# Reading a nanobody interface on a Coriobacteriales kinase

The starting design is a nanobody with this sequence: QVQLVESGGGLVQPGGRLRLSCAASGFTLVIRSMQWYRQSPGTERELVAAIRSSGGKTDYGDSVKGRFTISRDNAKTTVYLEMNSLKPEDTATYYCSASVLGVRYWGRGTQVTVSS

It sits against a serine/threonine protein kinase from Coriobacteriales, possibly a single domain of it: MPSTSIVKLSVPAEARFARAVRMTASNLAVCCDMSVDDVEDVRMAAEEGFVYACATRPATCDIVFGLAPDGMTADFSLGDEDPDEATDPSGEPQPIDLVEVLLGAVCDDFSISEDGRTLHLSKRMDVKNA

Co-folded model of the target and the binder:
Amino acid sequence: MPSTSIVKLSVPAEARFARAVRMTASNLAVCCDMSVDDVEDVRMAAEEGFVYACATRPATCDIVFGLAPDGMTADFSLGDEDPDEATDPSGEPQPIDLVEVLLGAVCDDFSISEDGRTLHLSKRMDVKNA
Amino acid sequence: QVQLVESGGGLVQPGGRLRLSCAASGFTLVIRSMQWYRQSPGTERELVAAIRSSGGKTDYGDSVKGRFTISRDNAKTTVYLEMNSLKPEDTATYYCSASVLGVRYWGRGTQVTVSS
């Protein structure tokens, strides 16, 4: 039975740590033998997840990566702030308002936990590498 | 189709009370927070109350603190606004909103009129 390997990363919820997050995610995707395209998708997903997580203002950004033979997951801890609450109700869309669109483009699935505290991302392996 | 539907508005005398409801449907992602806003003609829409999924934290506009209470059902798909000690200045269209992954959705609004 294949097992899932877990890698945990904890960084301050600050933009300057985005490189550490995306480099860790892409290196783990390589460990999963993902295609070049899938590694790039994982890197972009991790950065978008981190940007959103930081905008919710958690004390730290805690990330749990799951590595399995058929793909990869990432769980981001979220804070209590809602970034869209800072926008004018009648205003133009803000960059953070596009997170769902960007995640939909690079992830196979994404969701928020029932308690609102975790952003879950998943990416299956690209069959082109098989 | 994502929808927010407000109900419970109406005409009430000063000192009266109303309970507004907002039912959310069609959302495939968890709603992280829900809010009530209000707007009078010629003014900008203002936050009245907010409630977060995480921990049930609430916030209120200064003008309604102590008089209004926001709450949410266990299924987290309906939000309520209990409005007590209503004043003529509370007259407005009240809008429900929901925050999901960086996007805010709006309802059509319900009218509350406080008048003798």
């Amino acid at each position: 039975m294949p097992s899932t390997s877990i890698v945990k990363l904890s960084v301050p919820a600050e933009a300057r740590f985005a490189r550490a997050v995306r480099m860790t995610a892409s290196n783990l995707a390589v460990c999963c033998d993902m295609s070049v395209d899938d590694v790039e998708d994982v890197r972009m997903a991790a950065e978008e997840g981190f940007v959103y997580a930081c905008a919710t203002r958690p004390a730290t950004c805690d990330i749990v990566f799951g590595l399995a033979p058929d793909g990869m997951t990432a769980d981001f801890s979220l804070g209590d702030e809602d970034p869209d609450e800072a926008t004018d109700p009648s205003g133009e869309p803000q960059p953070i308002d596009l997170v769902e669109v960007l995640l939909g483009a690079v992830c196979d699935d994404f969701s928020i936990s029932e308690d609102g505290r975790t952003l879950h991302l998943s990416k299956r392996m690209d069959v082109k590498n098989a | 189709q994502v929808q927010l539907v407000e109900s419970g508005g109406g005409l009430v005398q000063p000192g009266g009370r109303l309970r507004l409801s907002c039912a959310a449907s069609g959302f495939t992602l968890v709603i992280r927070s829900m809010q009530w806003y209000r707007q009078s003609p010629g003014t900008e829409r203002e936050l009245v109350a907010a409630i977060r999924s995480s921990g049930g934290k609430t916030d209120y506009g200064d003008s309604v603190k102590g008089r209004f209470t926001i709450s949410r059902d266990n299924a987290k798909t309906t939000v309520y606004l209990e409005m007590n000690s209503l004043k003529p200045e509370d007259t407005a269209t009240y809008y429900c909103s929901a925050s999901v992954l960086g996007v805010r959705y709006w309802g059509r609004g319900t009218q509350v009129t406080v008048s003798s």

All structures and binding effects here are model predictions, and experiments might show something different. Residues are numbered sequentially along each chain, not by an antibody scheme.

The nanobody's binding loops meet a largely acidic surface. In CDR1, R32 reaches toward the target's Y52, T56 and L78, while S33 hydrogen-bonds to the target's D82. CDR2 gathers around the target's D80, and CDR3 runs past its D84 and D97. The binder's L29, V30 and L101 cover a more hydrophobic patch around the target's F110 and I112.

Each trial modifies the template, meaning the best design so far, and is compared with it. The starting design is the first template.

## Trial 1: R32Y

Q: The binder's R32 hydrogen-bonds to the target's Y52 and the backbone of G79, E81 and G116, and lies against T56, L78 and I112. What happens with tyrosine in its place?

A: The result is a large predicted loss, with no reliable bound arrangement. A rigid ring with a single hydroxyl probably cannot reproduce the hydrogen bonds that fan out from arginine's tip.

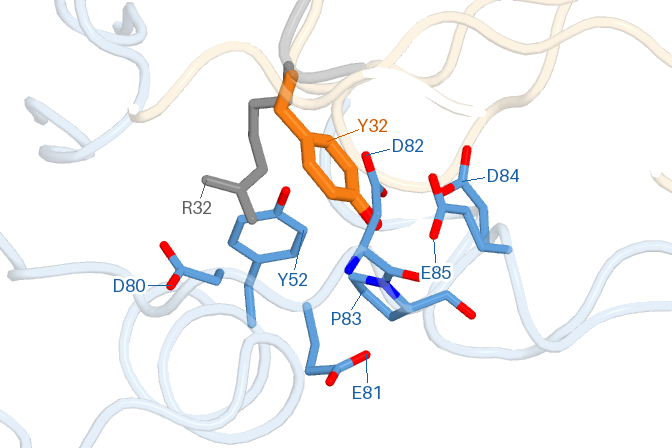
R32Y laid onto the template's pose, with the old side chain in gray, the new one in orange and target residues, including Y52, E81 and D82, in blue. Here and below, any dashes link polar atoms that lie close in one sampled model; the text follows the consensus of the predictions, so the two can differ.

## Trial 2: S33P

Q: Next door in CDR1, S33 hydrogen-bonds to the target's D82. How does proline fare here?

A: It brings a large predicted loss, and the nanobody's placement becomes uncertain. Proline has neither a hydroxyl nor a backbone NH to offer aspartate, and its ring may also distort the loop.

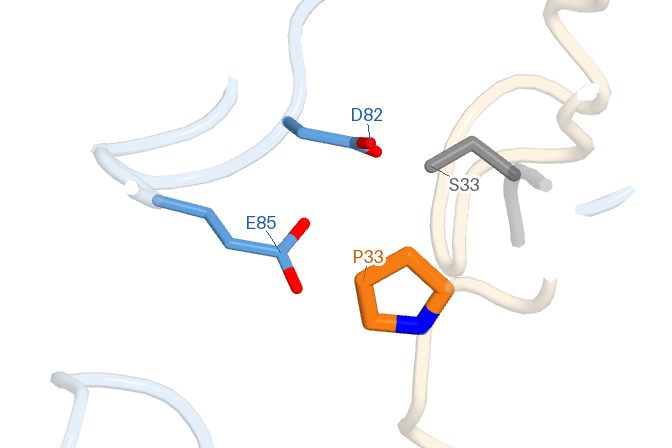
S33P beside the target's D82 and E85.

## Trial 3: R52Y and V100A

Q: R52 in CDR2 forms a salt bridge with the target's E85 and rests on D80, hydrogen-bonding to its backbone. V100 in CDR3 only grazes the target's D84. What if they become tyrosine and alanine?

A: The pair gives a large predicted loss and no dependable complex. Removing a positive charge beside an acidic loop is a plausible cause, but this trial cannot separate the substitutions.

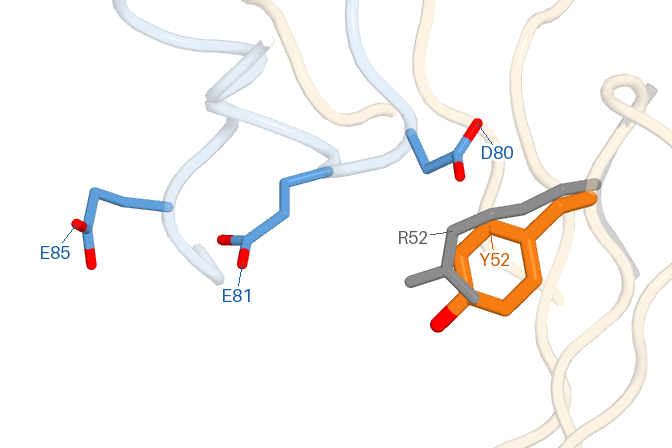
R52Y near the target's D80, E81 and E85.

## Trial 4: V100A

Q: What does alanine alone do at the binder's V100, which has only that glancing contact with the target's D84?

A: On its own it causes a large predicted loss, leaving no convincing fit. The contacts do not explain this, though valine may help shape CDR3. The previous result therefore need not reflect R52Y.

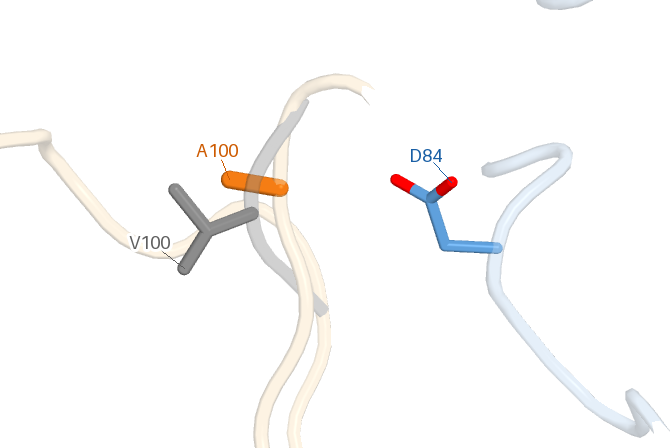
V100A next to the target's D84.

## Trial 5: S99T

Q: S99 in CDR3 sits against the target's D82 and hydrogen-bonds to D84. What follows when threonine keeps the hydroxyl and adds a methyl group?

A: A large predicted loss follows, and the binding geometry is unresolved. Space beside the acidic loop may be too tight for a branched side chain.

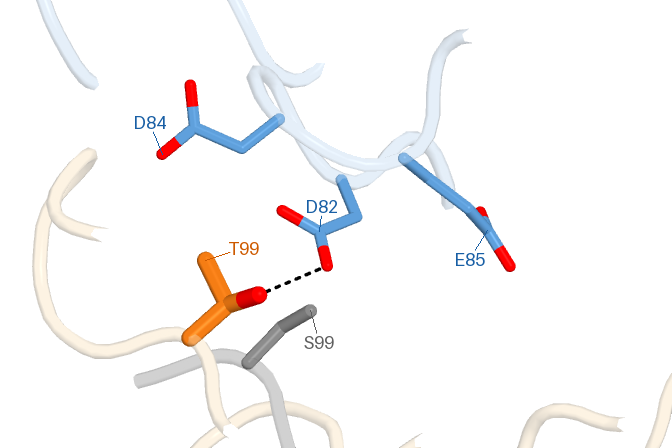
S99T with the target's D82, D84 and E85.

## Trial 6: L29F and L101M

Q: L29 in CDR1 and L101 in CDR3 both lean on the target's E100 and F110, and L101 also meets its Y52, V99 and I112. How do phenylalanine and methionine, respectively, compare?

A: Together they produce a large predicted loss, with no trustworthy placement. Both are hydrophobic, which suggests that shape matters on this patch, although either substitution could be responsible.

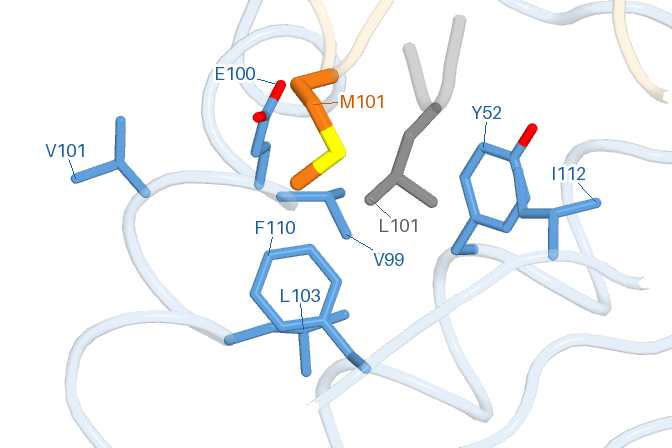
L101M laid onto the template's pose, among the target's Y52, V99, E100, F110 and I112.

## Trial 7: S53D and S99T

Q: S53 in CDR2 skims the target's E114, D115 and G116, while the binder's S99 engages the target's D82 and D84. What comes of pairing aspartate at 53 with threonine at 99?

A: The predicted loss is large, and no clear binding mode emerges. S99T already does this alone. Aspartate fails to rescue it and might be repelled by the nearby acids, but its own effect is unknown.

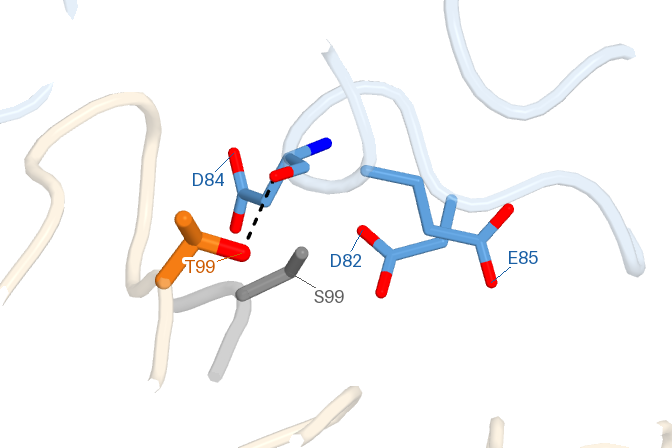
S99T facing the target's D82, D84 and E85.

## Trial 8: R52Y and R104D

Q: The binder's R52 contacts the target's D80 and E85, and R104 in CDR3 lies along the target's D84 and E85, hydrogen-bonding to their backbone. What happens with tyrosine at 52 and aspartate at 104?

A: This is a large predicted loss, without a credible docked structure. Removing two positive charges and adding a negative one probably suits the acidic loop poorly, though neither substitution is isolated.

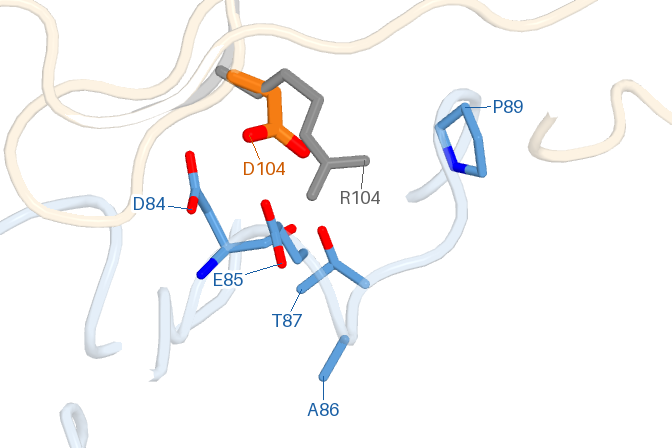
R104D laid onto the template's pose, near the target's D84, E85, A86 and P89.

## Trial 9: G102A and V103T

Q: In CDR3, G102 lightly brushes the target's Y52, D84, I96 and D97, and V103 rests against that same D97. How do alanine at 102 and threonine at 103 perform?

A: They give a predicted gain, and both enter the template. A102 makes faint contact with the target's Y52, P83, E85 and D97, while the binder's T103 only just reaches that aspartate. Such light contacts explain little. Alanine may steady the loop and threonine may better suit an acidic neighbour, but neither can take the credit alone.

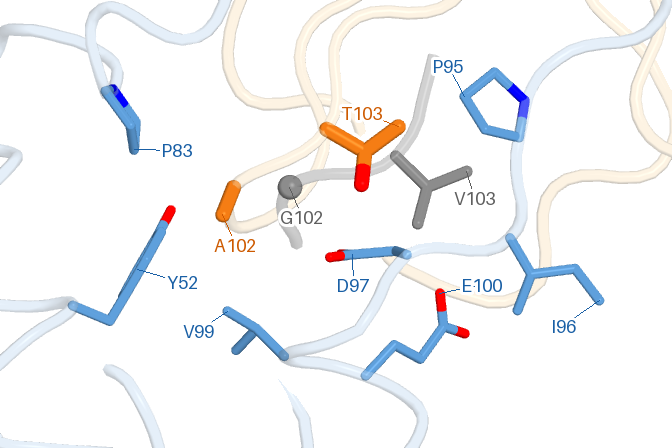
G102A and V103T amid the target's Y52, P83, I96 and D97.

## Trial 10: R32M

Q: In the new template, R32 forms a salt bridge with the target's D82, hydrogen-bonds to the target's backbone and lies against its T56, L78 and I112. What does methionine do here?

A: Methionine leads to a large predicted loss, and the complex cannot be modelled with confidence. It mimics arginine's nonpolar stem, so the missing charged, hydrogen-bonding tip is the likely problem.

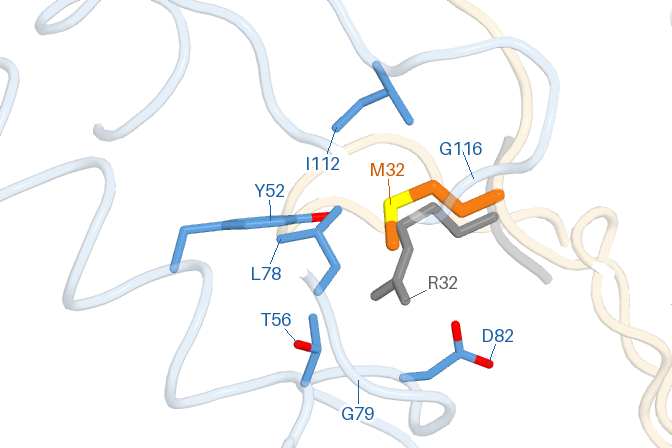
R32M among the target's T56, L78, D82 and I112.

## Trial 11: S99D

Q: The binder's S99 now simply rests against the target's D82. What is the effect of aspartate?

A: The effect is a large predicted loss, with the nanobody's position left in doubt. Like charges may repel, but since neutral threonine also fares badly, size could matter as well.

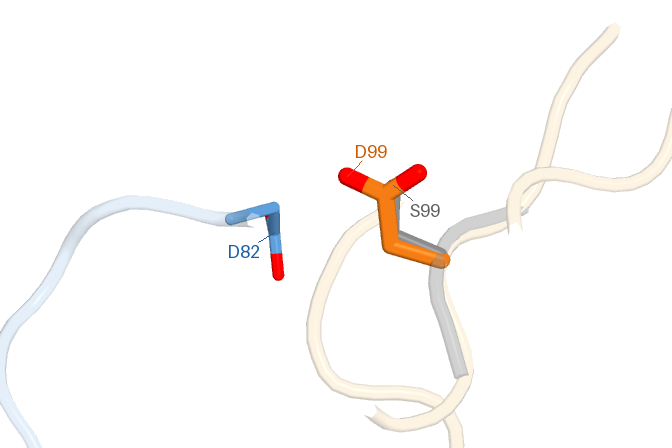
S99D laid onto the template's pose, beside the target's D82.

## Trial 12: S99K and Y105H

Q: Within CDR3, S99 meets the target's D82, and Y105 has marginal contact with the target's E100. What if they become lysine and histidine?

A: A large predicted loss results, with no well-defined interface. Lysine's charge complements aspartate, but its length may not fit where serine does. Y105H could also contribute.

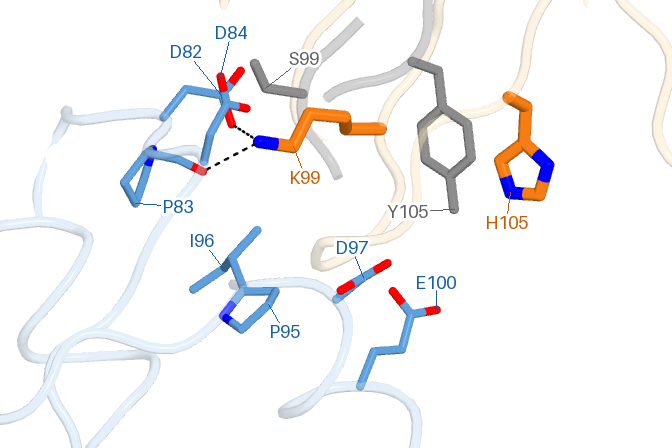
S99K and Y105H with the target's D82, D84, D97 and E100.

## Trial 13: R32I and T103N

Q: The binder's R32 holds the target's D82 and nearby backbone, while its T103 grazes the target's D97. How does the design respond to isoleucine at 32 and asparagine at 103?

A: It shows a large predicted loss and finds no reliable orientation. Isoleucine, like tyrosine and methionine, lacks arginine's charged tip, which could suffice as an explanation. The part played by T103N remains open.

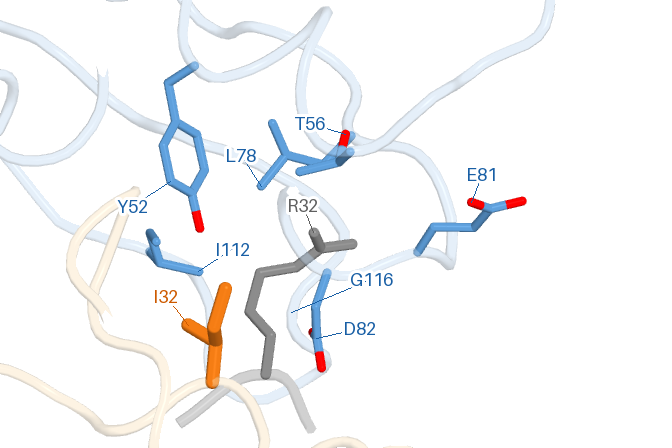
R32I surrounded by the target's Y52, T56, L78, D82 and I112.

## Trial 14: A102H

Q: A102 in CDR3 is just within reach of the target's Y52, P83, E85 and D97. What does histidine change?

A: It delivers a large predicted gain and joins T103 in the template. H102 nestles against the target's P83 and V99, and its backbone hydrogen-bonds to the target's D97. Elsewhere, the binder's T28 gains a hydrogen bond to the target's E100, its L29 meets the target's S111, and its S99 regains a hydrogen bond to the target's D84. The ring probably fills space that alanine leaves empty, helping the neighbouring loops settle.

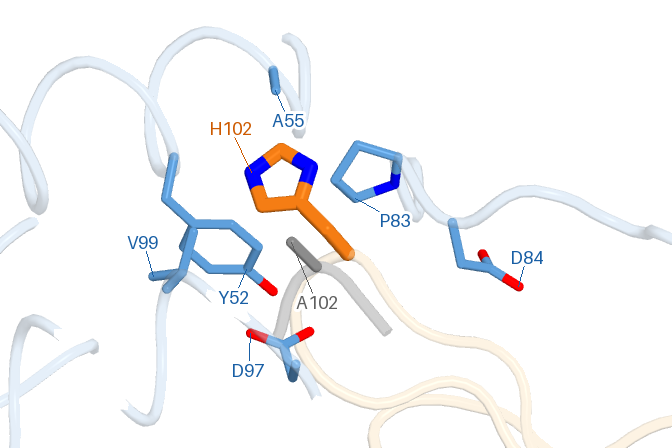
A102H among the target's Y52, P83, D97 and V99.

## Trial 15: T103S

Q: The binder's T103 now lies against the target's P95 and D97, hydrogen-bonding to D97 through side chain and backbone. What happens when serine removes its methyl group?

A: The substitution causes a large predicted loss. S103 keeps the hydrogen bonds but loses the packing against the target's P95. The binder's L29 and R104 also lose their contacts with the target's S111 and A86, respectively. The methyl group seems to help seat CDR3 in a way that hydrogen bonds alone do not.

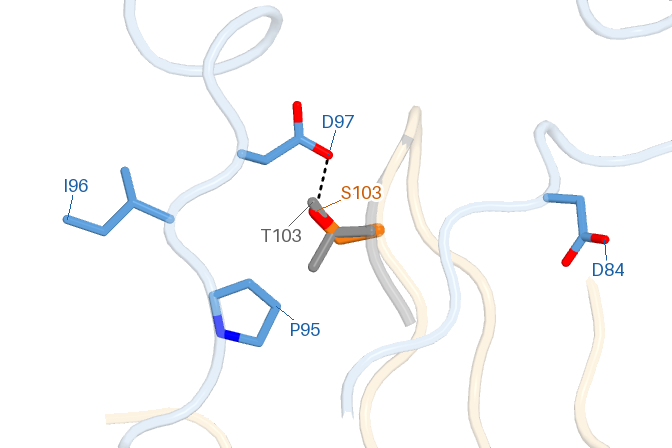
T103S beside the target's P95, I96 and D97.

## Trial 16: L29N and V30Y

Q: In CDR1, L29 covers the target's E100, F110 and S111, and V30 covers the target's I112 and E114. How do asparagine at 29 and tyrosine at 30 fare?

A: They bring a large predicted loss, and no bound structure can be trusted. Asparagine may be too polar for this patch, tyrosine too bulky, or both.

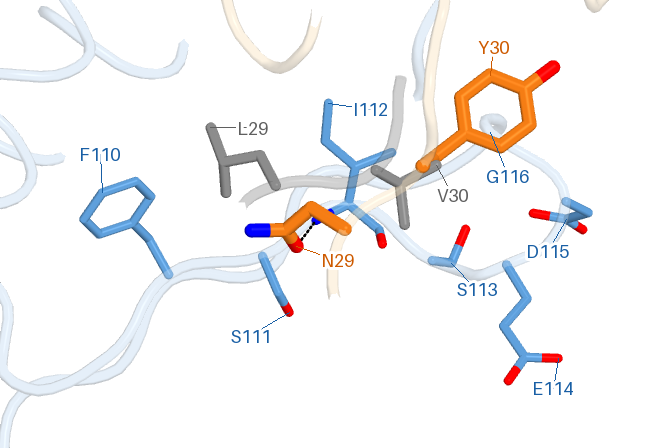
L29N and V30Y along the target's F110, S111, I112 and E114.

## Trial 17: V100Y

Q: The binder's V100 now makes only slight contact with the target's D97. What does the larger tyrosine do?

A: Here the predicted loss is large, with no settled placement. Again the contacts offer little explanation. Since shrinking and enlarging this residue both hurt, valine may support the shape of CDR3 itself.

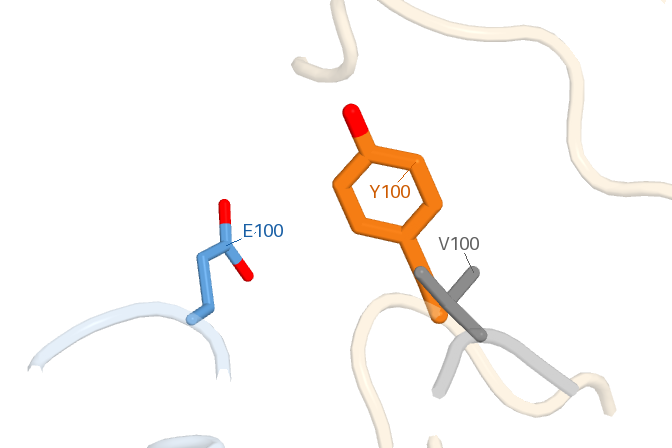
V100Y laid onto the template's pose, near the target's E100.

## Trial 18: L29D and K57R

Q: The binder's L29 rests on the target's E100, F110 and S111, and K57 in CDR2 forms a salt bridge with the target's D80. What comes of aspartate at 29 with arginine at 57?

A: The outcome is a large predicted loss and an uncertain complex. Arginine preserves the positive charge, so suspicion falls on placing an acid against the target's F110 and E100, though neither substitution is tested alone.

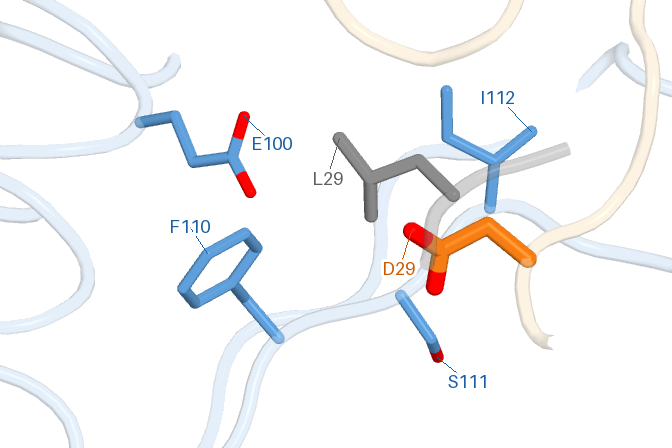
L29D next to the target's E100, F110, S111 and I112.

## The resulting design

The best design overall comes from trial 14. It carries G102H and V103T relative to the start and shows a large predicted gain over it, with a confidently modelled interface.

Its sequence is: QVQLVESGGGLVQPGGRLRLSCAASGFTLVIRSMQWYRQSPGTERELVAAIRSSGGKTDYGDSVKGRFTISRDNAKTTVYLEMNSLKPEDTATYYCSASVLHTRYWGRGTQVTVSS

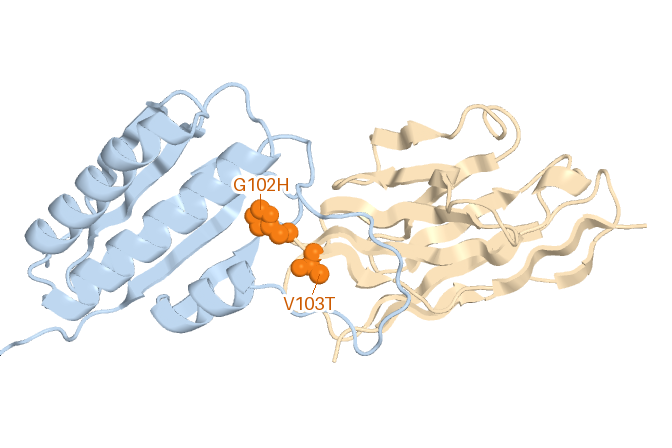
The whole final complex, with the target in pale blue, the binder in pale orange and the changed side chains, H102 and T103, as orange spheres.

## What this target wants from a binder

The predictions favor a CDR3 with histidine at 102, fitting against the target's P83 and V99, and threonine at 103, combining hydrogen bonds to the target's D97 with packing against its P95.

Along the target's acidic loop, they favor arginine at binder position 32 and small, hydrogen-bonding serines at 33 and 99. The binder's K57 and R104 add salt bridges, while its L29, V30 and L101 supply aliphatic packing. Evidence for these last five is weaker, because each is changed only alongside another substitution.

The predictions argue against removing the charged tip at binder position 32, putting proline at 33, enlarging 99 or trimming 103 to serine. More tentatively, they discourage adding acids opposite the target's own. They also favor keeping valine at 100, even though it has hardly any contact with the target.